Researcher: The target is the SpnB-like Rossmann fold domain-containing protein from Actinoplanes sp. DH11.
Target sequence: LYEVQLLPAAAVEPIGDVDLVEVGGDPDVHVATSVVLARLQEALLTDRRLVVVTRGEDLALAAVRGLVRSAQSEHPGRFVLVDT
Starting antibody Fv, VH then VL: VH: EVQLVESGPALVKPTQTLTLTCSFSGFSLNTDVVGISWIRQPPGKALEWLALINLAPGIKYITYSSSLKTRLTISKDTSKSQVVLTMTNMDPVDTATYYCARRIFIIGEGISFFDLWGRGTLVTVSS VL: QPVLTQPPSASGTPGQRVTISCSGSSSNIGSTHVSWYQQVPGTAPKLLIYGNNKRPSGVPDRFSGSKSATSASLAISGLQSEDEADYYCAARDRSSSDAEVFGGGTKLTVL

Here is the predicted structure of the unmutated complex.
């Protein structure tokens, strides 16, 4: 349960302060990167953090993880990547 | 041709749960991010946004109205081209026309808008 | 308090130019883009302006949008009787999880 891992289960109920996007199911790489990029850009229009969860090992998910890591470097503290 | 059609009950009693279905057709997912939102309008009053779900296969992104989130659940069934909104504990103040609308987000520019709206469905909450 | 304020009503005569204001704050109009929707009575809203000043295909060029600081404006030139409708502005508010917040709406009457 990735949300429990990312948001310490017992001590934190910050659901309203964190947005979530989940990526899995063998997505098309262009669709997945475009949607995630849109979510990253939209999150920067707000004061909220975005959690990106990837499930699986295919090329599309690796591209998504690379994109999120690049965004984390550019905007420290704004994004969380959970690889499952 | 692109269509969005809302369906659900016209009358709901207080405390009951409302279930609304948005059937969509005639458009494909592309590089612009496409989602479905529910927006309501009480008779003679302003528009109020309720929820958003993305349509892209294999990706789940959902947001809810901050004031109503404990009462709302949105889901999609892409095999049926449907989005479903559930709203619990209905009250007469929830009487409104409920619209589903297509939401576009333009990558790079950070622009979002609702470019297509269904006809709406009036839901009356009364004893 | 992410409230977009619009005048409740506006009016004009055919051929005139009418403006409808939308006042917000630095957390919404001041930091995001504005869209405008037209709603003819008894019908669903229709997108009129997005990205502050862009018109979708099929919207006449007599409709224009602008934004300055924390306020936005919709202008309708060459006013026509079919422009009688309710007009709503919308924007994202940085302090809210809501995807959009709407203004209260302006009822435009064509005299």
């Amino acid at each position: 349960l990735y949300e429990v891992q990312l948001l310490p289960a017992a001590a934190v109920e910050p659901i309203g302060d964190v947005d979530l996007v989940e990526v899995g199911g063998d997505p098309d790489v262009h669709v997945a990167t475009s949607v995630v990029l849109a979510r990253l850009q939209e999150a920067l229009l707000t004061d909220r953090r975005l959690v990106v969860v990837t499930r699986g090992e295919d090329l599309a998910l690796a591209a998504v993880r690379g994109l999120v890591r690049s965004a984390q470097s550019e905007h420290p503290g704004r994004f969380v990547l959970v690889d499952t | 041709e692109v269509q969005l059609v809302e369906s659900g009950p016209a009358l709901v009693k207080p405390t009951q749960t409302l279930t609304l279905t948005c059937s969509f057709s005639g458009f494909s997912l592309n590089t612009d991010v496409v989602g479905i939102s529910w927006i309501r309008q009480p008779p003679g009053k302003a528009l109020e946004w309720l929820a958003l779900i993305n349509l892209a296969p294999g990706i789940k992104y959902i947001t809810y109205s901050s004031s109503l989130k404990t009462r709302l659940t949105i889901s999609k069934d892409t095999s049926k081209s449907q989005v479903v909104l559930t709203m619990t504990n209905m009250d007469p103040v929830d009487t409104a026309t409920y619209y589903c609308a297509r939401r576009i987000f333009i990558i790079g520019e950070g622009i979002s808008f609702f470019d297509l709206w269904g006809r709406g469905t009036l839901v009356t909450v009364s004893s | 308090q992410p409230v977009l304020t619009q005048p409740p009503s506006a009016s004009g005569t055919p051929g005139q130019r009418v403006t409808i204001s939308c006042s917000g704050s630095s957390s919404n109009i001041g930091s995001t883009h504005v869209s405008w929707y037209q709603q003819v009575p008894g019908t669903a809203p229709k997108l009129l302006i997005y990205g502050n000043n862009k018109r979708p295909s099929g919207v006449p060029d007599r409709f224009s949008g602008s934004k300055s600081a924390t306020s936005a404006s919709l202008a309708i030139s060459g006013l026509q009787s079919e422009d009688e409708a309710d007009y709503y502005c919308a924007a994202r508010d940085r302090s809210s999880s809501d995807a959009e917040v709407f203004g209260g709406g302006t009822k435009l009457t064509v005299l």
Every structure and every binding effect discussed here is computed, and none has been measured.

Researcher: Counting residues sequentially along each chain, the first design carries the mutation VH G110A, in CDR-H3. How does it compare with the starting antibody?

Modeller: Predicted binding is stronger, so A110 joins the baseline. In the starting antibody, G110 only grazes the target's L45. The new methyl group rests against that leucine, while VH V33 lets go of the target's V35. A likely reason is that a small nonpolar side chain suits a nonpolar neighbour where glycine has nothing to offer.

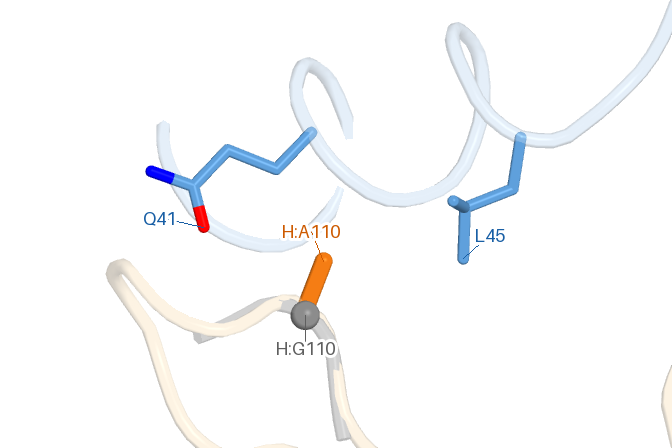
VH G110A beside the target's Q41 and L45, with the old side chain in gray, the new one in orange and the target's residues in blue. Dashes in these pictures mark polar contacts in a single prediction; the description keeps to bonds found in a majority of the models.

Researcher: With A110 in place, the next design pairs two VH mutations, Y61L in CDR-H2 and R103I in CDR-H3. What happens?

Modeller: Predicted binding is far weaker, and the baseline stands. There, Y61 lies against the target's V21 and R39, while R103 forms a salt bridge with the target's E42 despite sitting near the like-charged R39. For the double mutant, the model can't place either new side chain reliably. Isoleucine certainly can't form that salt bridge, which may contribute, but this design can't divide the loss between the two mutations.

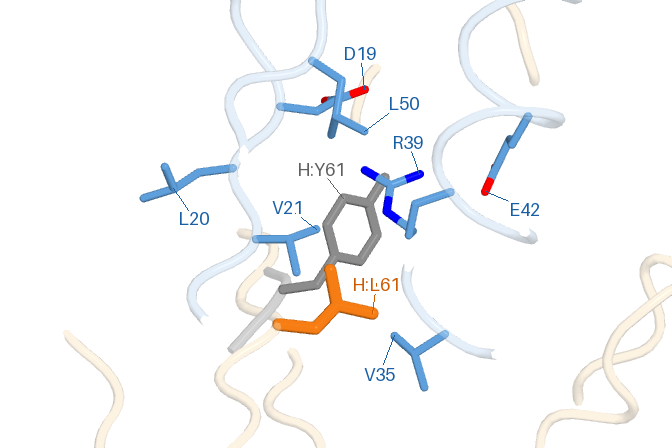
VH Y61L, one of the pair, near the target's V21, R39 and E42.

Researcher: Now two other VH positions change together: G58P in CDR-H2 and I107L in CDR-H3. Does the baseline hold?

Modeller: It does, because predicted binding is far weaker with this pair. In the baseline, the backbone of G58 hydrogen-bonds to the backbone of the target's G24, and I107 nestles among the target's S34, L37 and A38. Neither replacement gets a trustworthy position in the model. Proline has no backbone N-H and is rigid, so it may disturb the strand-like contact at G58. That is an inference, and I107L could be responsible for some or all of the drop.

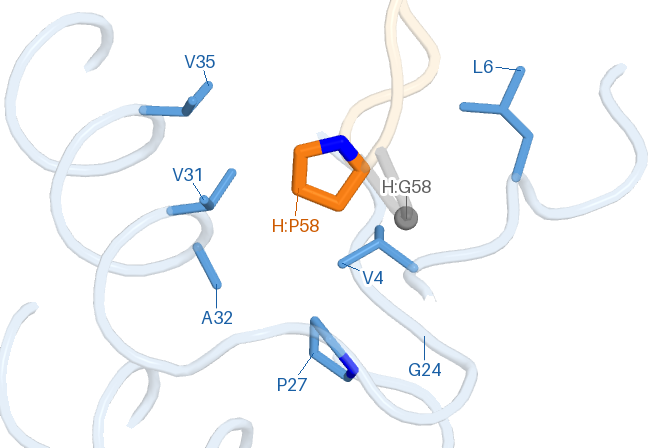
VH G58P, one of the pair, near the target's G24, P27 and V31.

Researcher: Turning to the light chain, what does VL R94H do in CDR-L3?

Modeller: Predicted binding is weaker, so R94 stays. This arginine does a great deal in the baseline: its side chain hydrogen-bonds to the backbone of the target's L44 and T46 and forms a salt bridge with D47, while its own backbone bonds to that of D47. It achieves this even with the target's R78, a like charge, nearby. H94 keeps contact with T46 and D47, including a hydrogen bond to D47, but loses the rest. Histidine is shorter and usually uncharged, which probably explains why it can't replace the arginine.

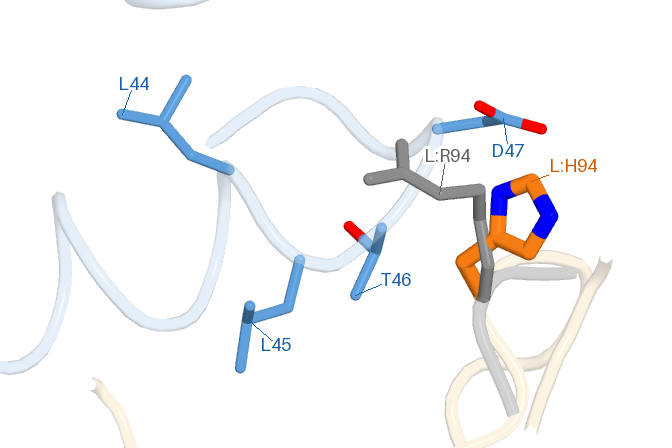
VL R94H near the target's L44, L45, T46 and D47.

Researcher: The following design revisits two CDR-H2 positions with milder changes, VH G58S and VH Y61V. Is that gentler on binding?

Modeller: Predicted binding is still weaker than the baseline's, though the drop is not as severe as with G58P and I107L. S58 gives up the backbone bond to the target's G24 and touches P27 instead. V61 still reaches V21 and R39. Around them, VH K60 no longer rests on the target's E22, and VL R92 loses its contact with T46. The missing backbone bond is a plausible cause, but with two mutations present it can't be singled out.

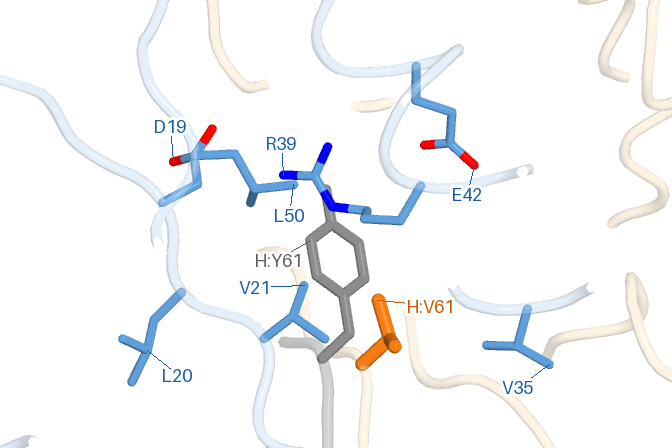
VH Y61V, one of the pair, near the target's V21, V35 and R39.

Researcher: What if the residue between those two becomes acidic, as VH I59D?

Modeller: Predicted binding is far weaker, and this time one mutation accounts for it. I59 packs against the target's A32 and V35 in the baseline, whereas D59 has no dependable placement in the model. The likely explanation is simple: a charged side chain is a poor match for a nonpolar patch.

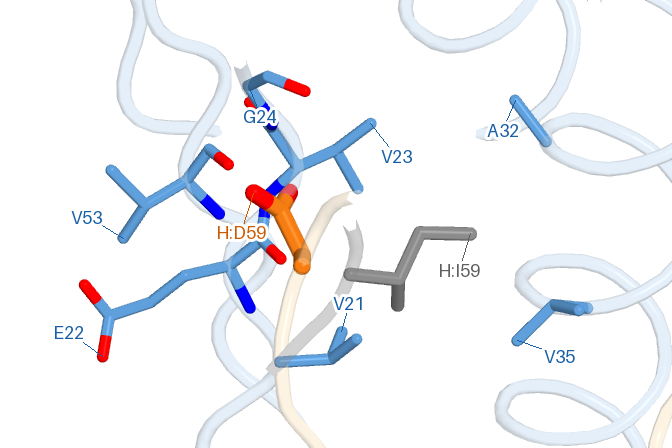
VH I59D, laid onto the earlier design's pose, near the target's V23, A32 and V35.

Researcher: In CDR-H3, VH F105Y adds just one hydroxyl group. Does the target accept it?

Modeller: Not according to the model: predicted binding is far weaker, so F105 remains. The phenylalanine sits against the target's A38, Q41 and E42. Y105 keeps its contact with A38 and E42 and even gains a hydrogen bond to Q41. Meanwhile, the light chain loses ground, as VL R94 gives up its bonds to the backbone of T46 and D47, and VL R92 its contact with T46. Those losses fit the result, although why one hydroxyl would cause them isn't clear from the contacts.

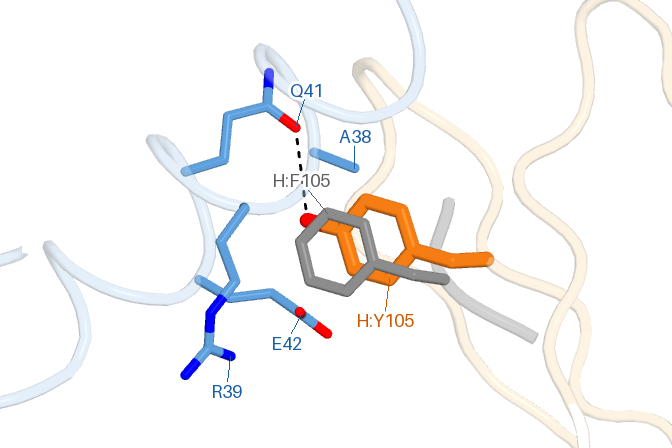
VH F105Y near the target's A38, R39, Q41 and E42.

Researcher: VH Y61L was tied to R103I earlier. How does it do by itself?

Modeller: Predicted binding is far weaker even with R103 intact, so Y61L is damaging in its own right. Oddly, L61 still touches the same two target residues, V21 and R39, as the tyrosine does. The contact list therefore doesn't explain the size of the loss. Leucine lacks the aromatic ring and hydroxyl of tyrosine, and one of those may matter beside R39.

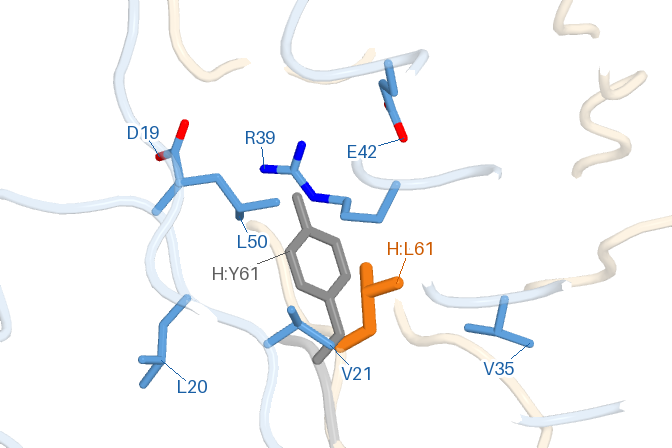
VH Y61L alone, near the target's V21, V35 and R39.

Researcher: VL A99P lies in CDR-L3, at a residue with no steady contact with the target. Can it matter?

Modeller: It appears to: predicted binding is stronger, and P99 enters the baseline. The proline makes no steady target contact either, so any effect must be indirect. Elsewhere, VH T31 and V34 pick up the target's S34 and R39, and the side chain of VL R94 gains a bond to the backbone of L45. Against that, VH R103 loses its salt bridge with E42, and VH I59 its contact with A32. Proline's rigidity might steady the loop, but this mixed picture doesn't prove it.

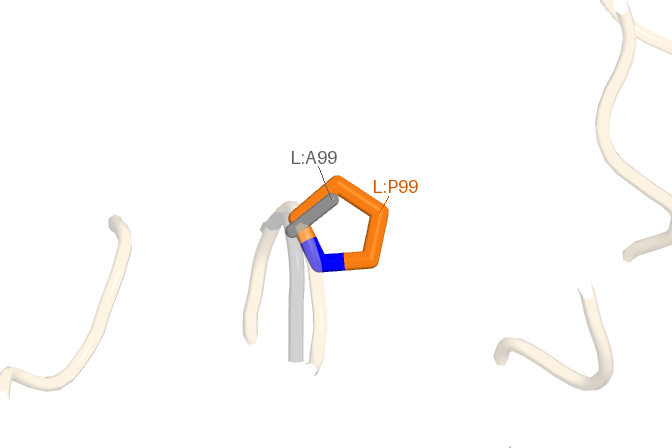
VL A99P, with no target residue close enough to be drawn.

Researcher: On the baseline that now holds A110 and P99, VH F105L swaps the aromatic ring for a branched chain. What is the result?

Modeller: Predicted binding is weaker, and F105 is kept. L105 still meets the target's A38 and E42 but no longer touches Q41. Other contacts move in both directions: VH R103 recovers its salt bridge with E42, while VH I107 loses A38, and T31 and V34 lose S34 and R39. The leucine is probably a poorer filler here than the flat, wider phenylalanine.

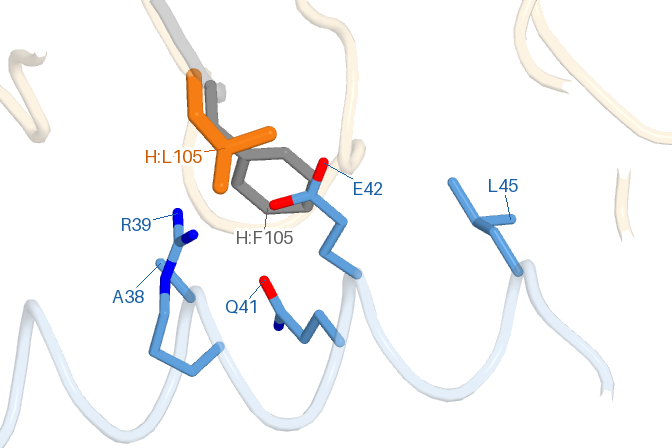
VH F105L near the target's A38, Q41, E42 and L45.

Researcher: The next design changes both chains, with VH Y61Q in CDR-H2 and VL S97Y in CDR-L3. Do they help each other?

Modeller: No, predicted binding is far weaker. Q61 stays in touch with the target's V21 and R39. Y97 reaches much further than the serine, which only rests on R48: it meets D19, R39, T46 and R48, with a hydrogen bond to R39. On the heavy chain, T31 and V34 lose their contacts with S34 and R39. So a richer set of contacts at one position doesn't guarantee a better design. The loss of the tyrosine at 61 may weigh heavily, as it seems to in Y61L, but the pair doesn't settle that.

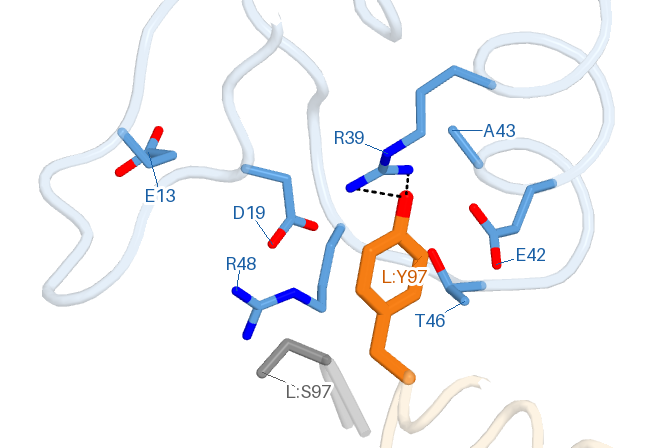
VL S97Y, one of the pair, near the target's D19, R39, T46 and R48.

Researcher: Two acids come next, VH G35D in CDR-H1 and VH N54D in CDR-H2. Neither original residue has a steady target contact. Does adding charge pay off?

Modeller: Predicted binding is stronger, and both aspartates are carried forward. D35 and D54 each form a salt bridge with the target's R39, where G35 and N54 offer nothing steady. In addition, VH R103 regains its salt bridge with E42, and V33 settles on A38. Opposite charges attract, so negative groups beside R39 are a sensible match. The two arrive together, however, so neither can claim the gain alone.

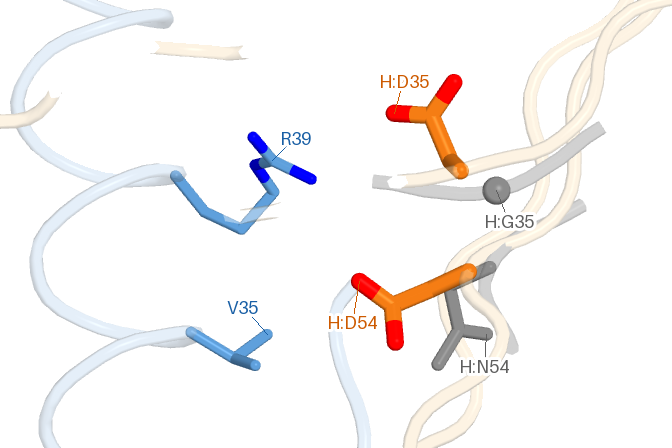
VH N54D and VH G35D near the target's V35 and R39.

Researcher: With D35 and D54 now in the baseline, does another acid help on the light chain, as VL S96E?

Modeller: Predicted binding is essentially unchanged, so the baseline stays as it is. S96 has only glancing contact with the target's T46 and R48, and E96 has no more than that with R48. Although the charges are opposite, no salt bridge appears in the model, which probably explains the lack of benefit.

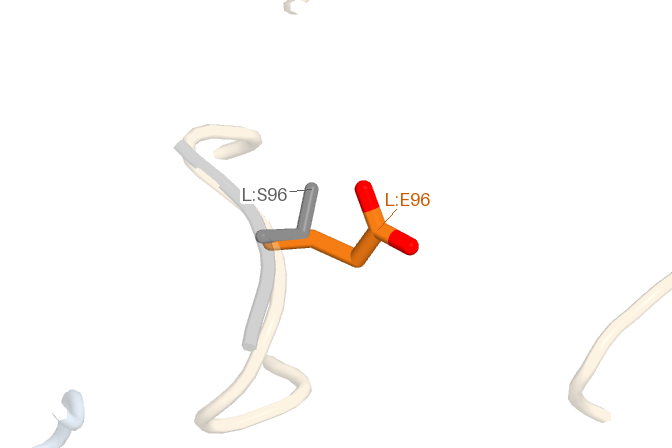
VL S96E, with no target residue close enough to be drawn.

Researcher: Position 105 returns with a polar ring, VH F105H. Is it another loss?

Modeller: This one is about level with the baseline in predicted binding, and F105 is retained. H105 stays against the target's A38 and gains a hydrogen bond to R39, but gives up Q41 and E42. Nearby, I107 loses S34 and A110 loses L45. The new polar contact may offset the lost packing.

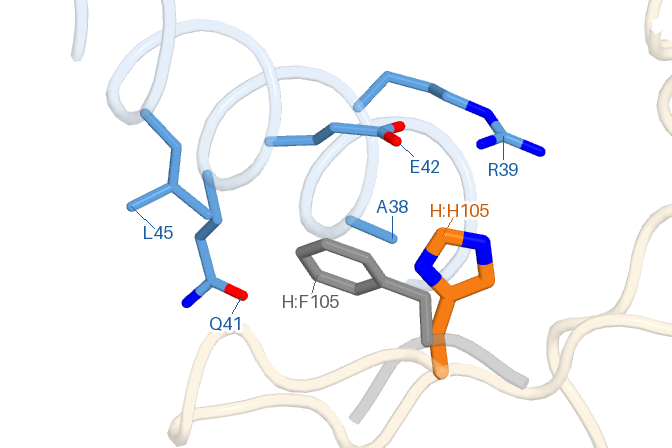
VH F105H near the target's A38, R39, Q41 and E42.

Researcher: VH G108M puts a long side chain where CDR-H3 has none. What does it bring?

Modeller: No real change in predicted binding, so G108 remains. The glycine's backbone hydrogen-bonds to the target's Q41; M108 loses that bond and merely brushes the same residue. Since the prediction hardly moves, this bond is probably not critical on its own.

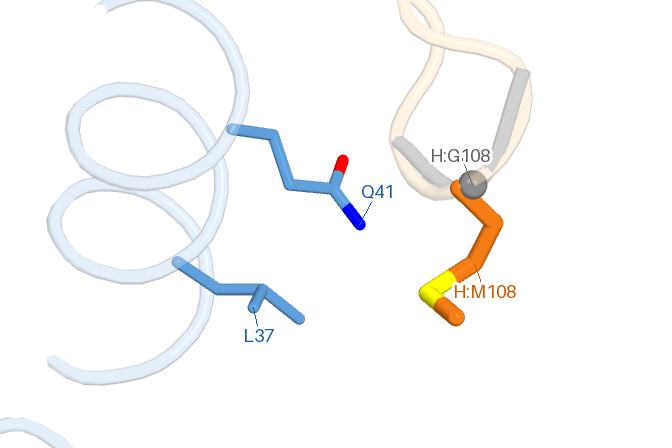
VH G108M near the target's L37 and Q41.

Researcher: And with two large aromatics together, VH P57W in CDR-H2 and VH G108F in CDR-H3?

Modeller: Predicted binding is again much the same, and the baseline is kept. W57 covers the target's G25, D26 and P27, where P57 has only slight contact with P27. F108 keeps the backbone bond to Q41 and adds packing on L37. The contacts don't show why this extra surface earns nothing.

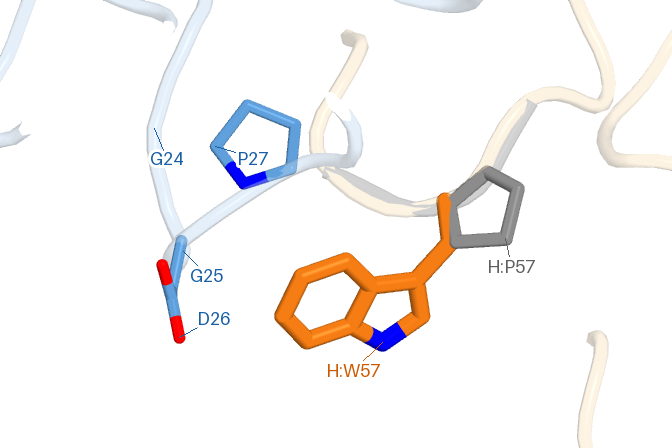
VH P57W, one of the pair, near the target's G24, G25, D26 and P27.

Researcher: Which design is best overall?

Modeller: The one with VH G110A, VL A99P, VH G35D and VH N54D. Its predicted binding is far stronger than that of the starting antibody.
Best design, VH then VL: VH: EVQLVESGPALVKPTQTLTLTCSFSGFSLNTDVVDISWIRQPPGKALEWLALIDLAPGIKYITYSSSLKTRLTISKDTSKSQVVLTMTNMDPVDTATYYCARRIFIIGEAISFFDLWGRGTLVTVSS VL: QPVLTQPPSASGTPGQRVTISCSGSSSNIGSTHVSWYQQVPGTAPKLLIYGNNKRPSGVPDRFSGSKSATSASLAISGLQSEDEADYYCAARDRSSSDPEVFGGGTKLTVL

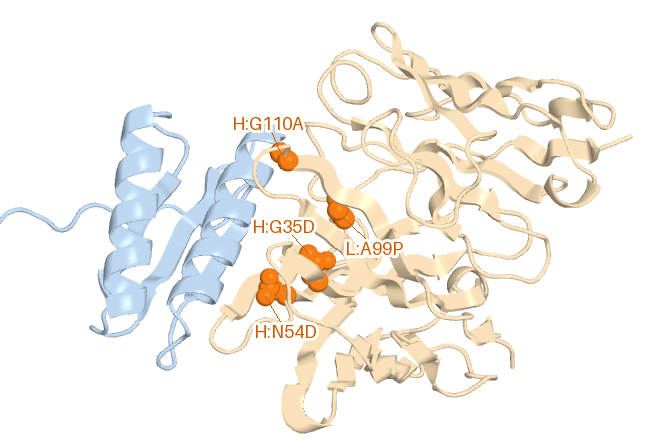
The whole final complex, with the target in pale blue, the binder in pale orange and the side chains that differ from the start as orange spheres.

Researcher: What, then, does this target want from a binder?

Modeller: The predictions favor a nonpolar core ringed by well-placed charges. At the core, VH I59 should stay nonpolar against the target's V23 and V35, since an acid there is very costly. VH I107 fills a similar role against S34, L37 and A38, though its leucine variant was only modelled alongside G58P. A small methyl group at VH 110 suits L45.

At VH 105, phenylalanine is the safe choice: histidine matches it, leucine is worse and tyrosine much worse, so being aromatic isn't enough. At VH 61, tyrosine is best kept. Leucine alone is very damaging, and the designs with valine or glutamine also lose, though each carries a second mutation.

For charge, the target's R39 favors acids nearby, with D35 and D54 supported as a pair. VL R94 should remain arginine to hold D47 and the backbone around it, and VH R103 is best left to pair with E42, although its only replacement came with Y61L. VH G58 is also worth preserving for its backbone bond to G24, with the same caution about paired mutations.

What to avoid is a charge in the nonpolar core, or bulk added merely to gain contacts. Large side chains at VH 57 and 108 bring no predicted gain, and neither does an acid at VL 96. VL P99 is a reminder that a residue away from the target can still matter, even when the contacts don't say why.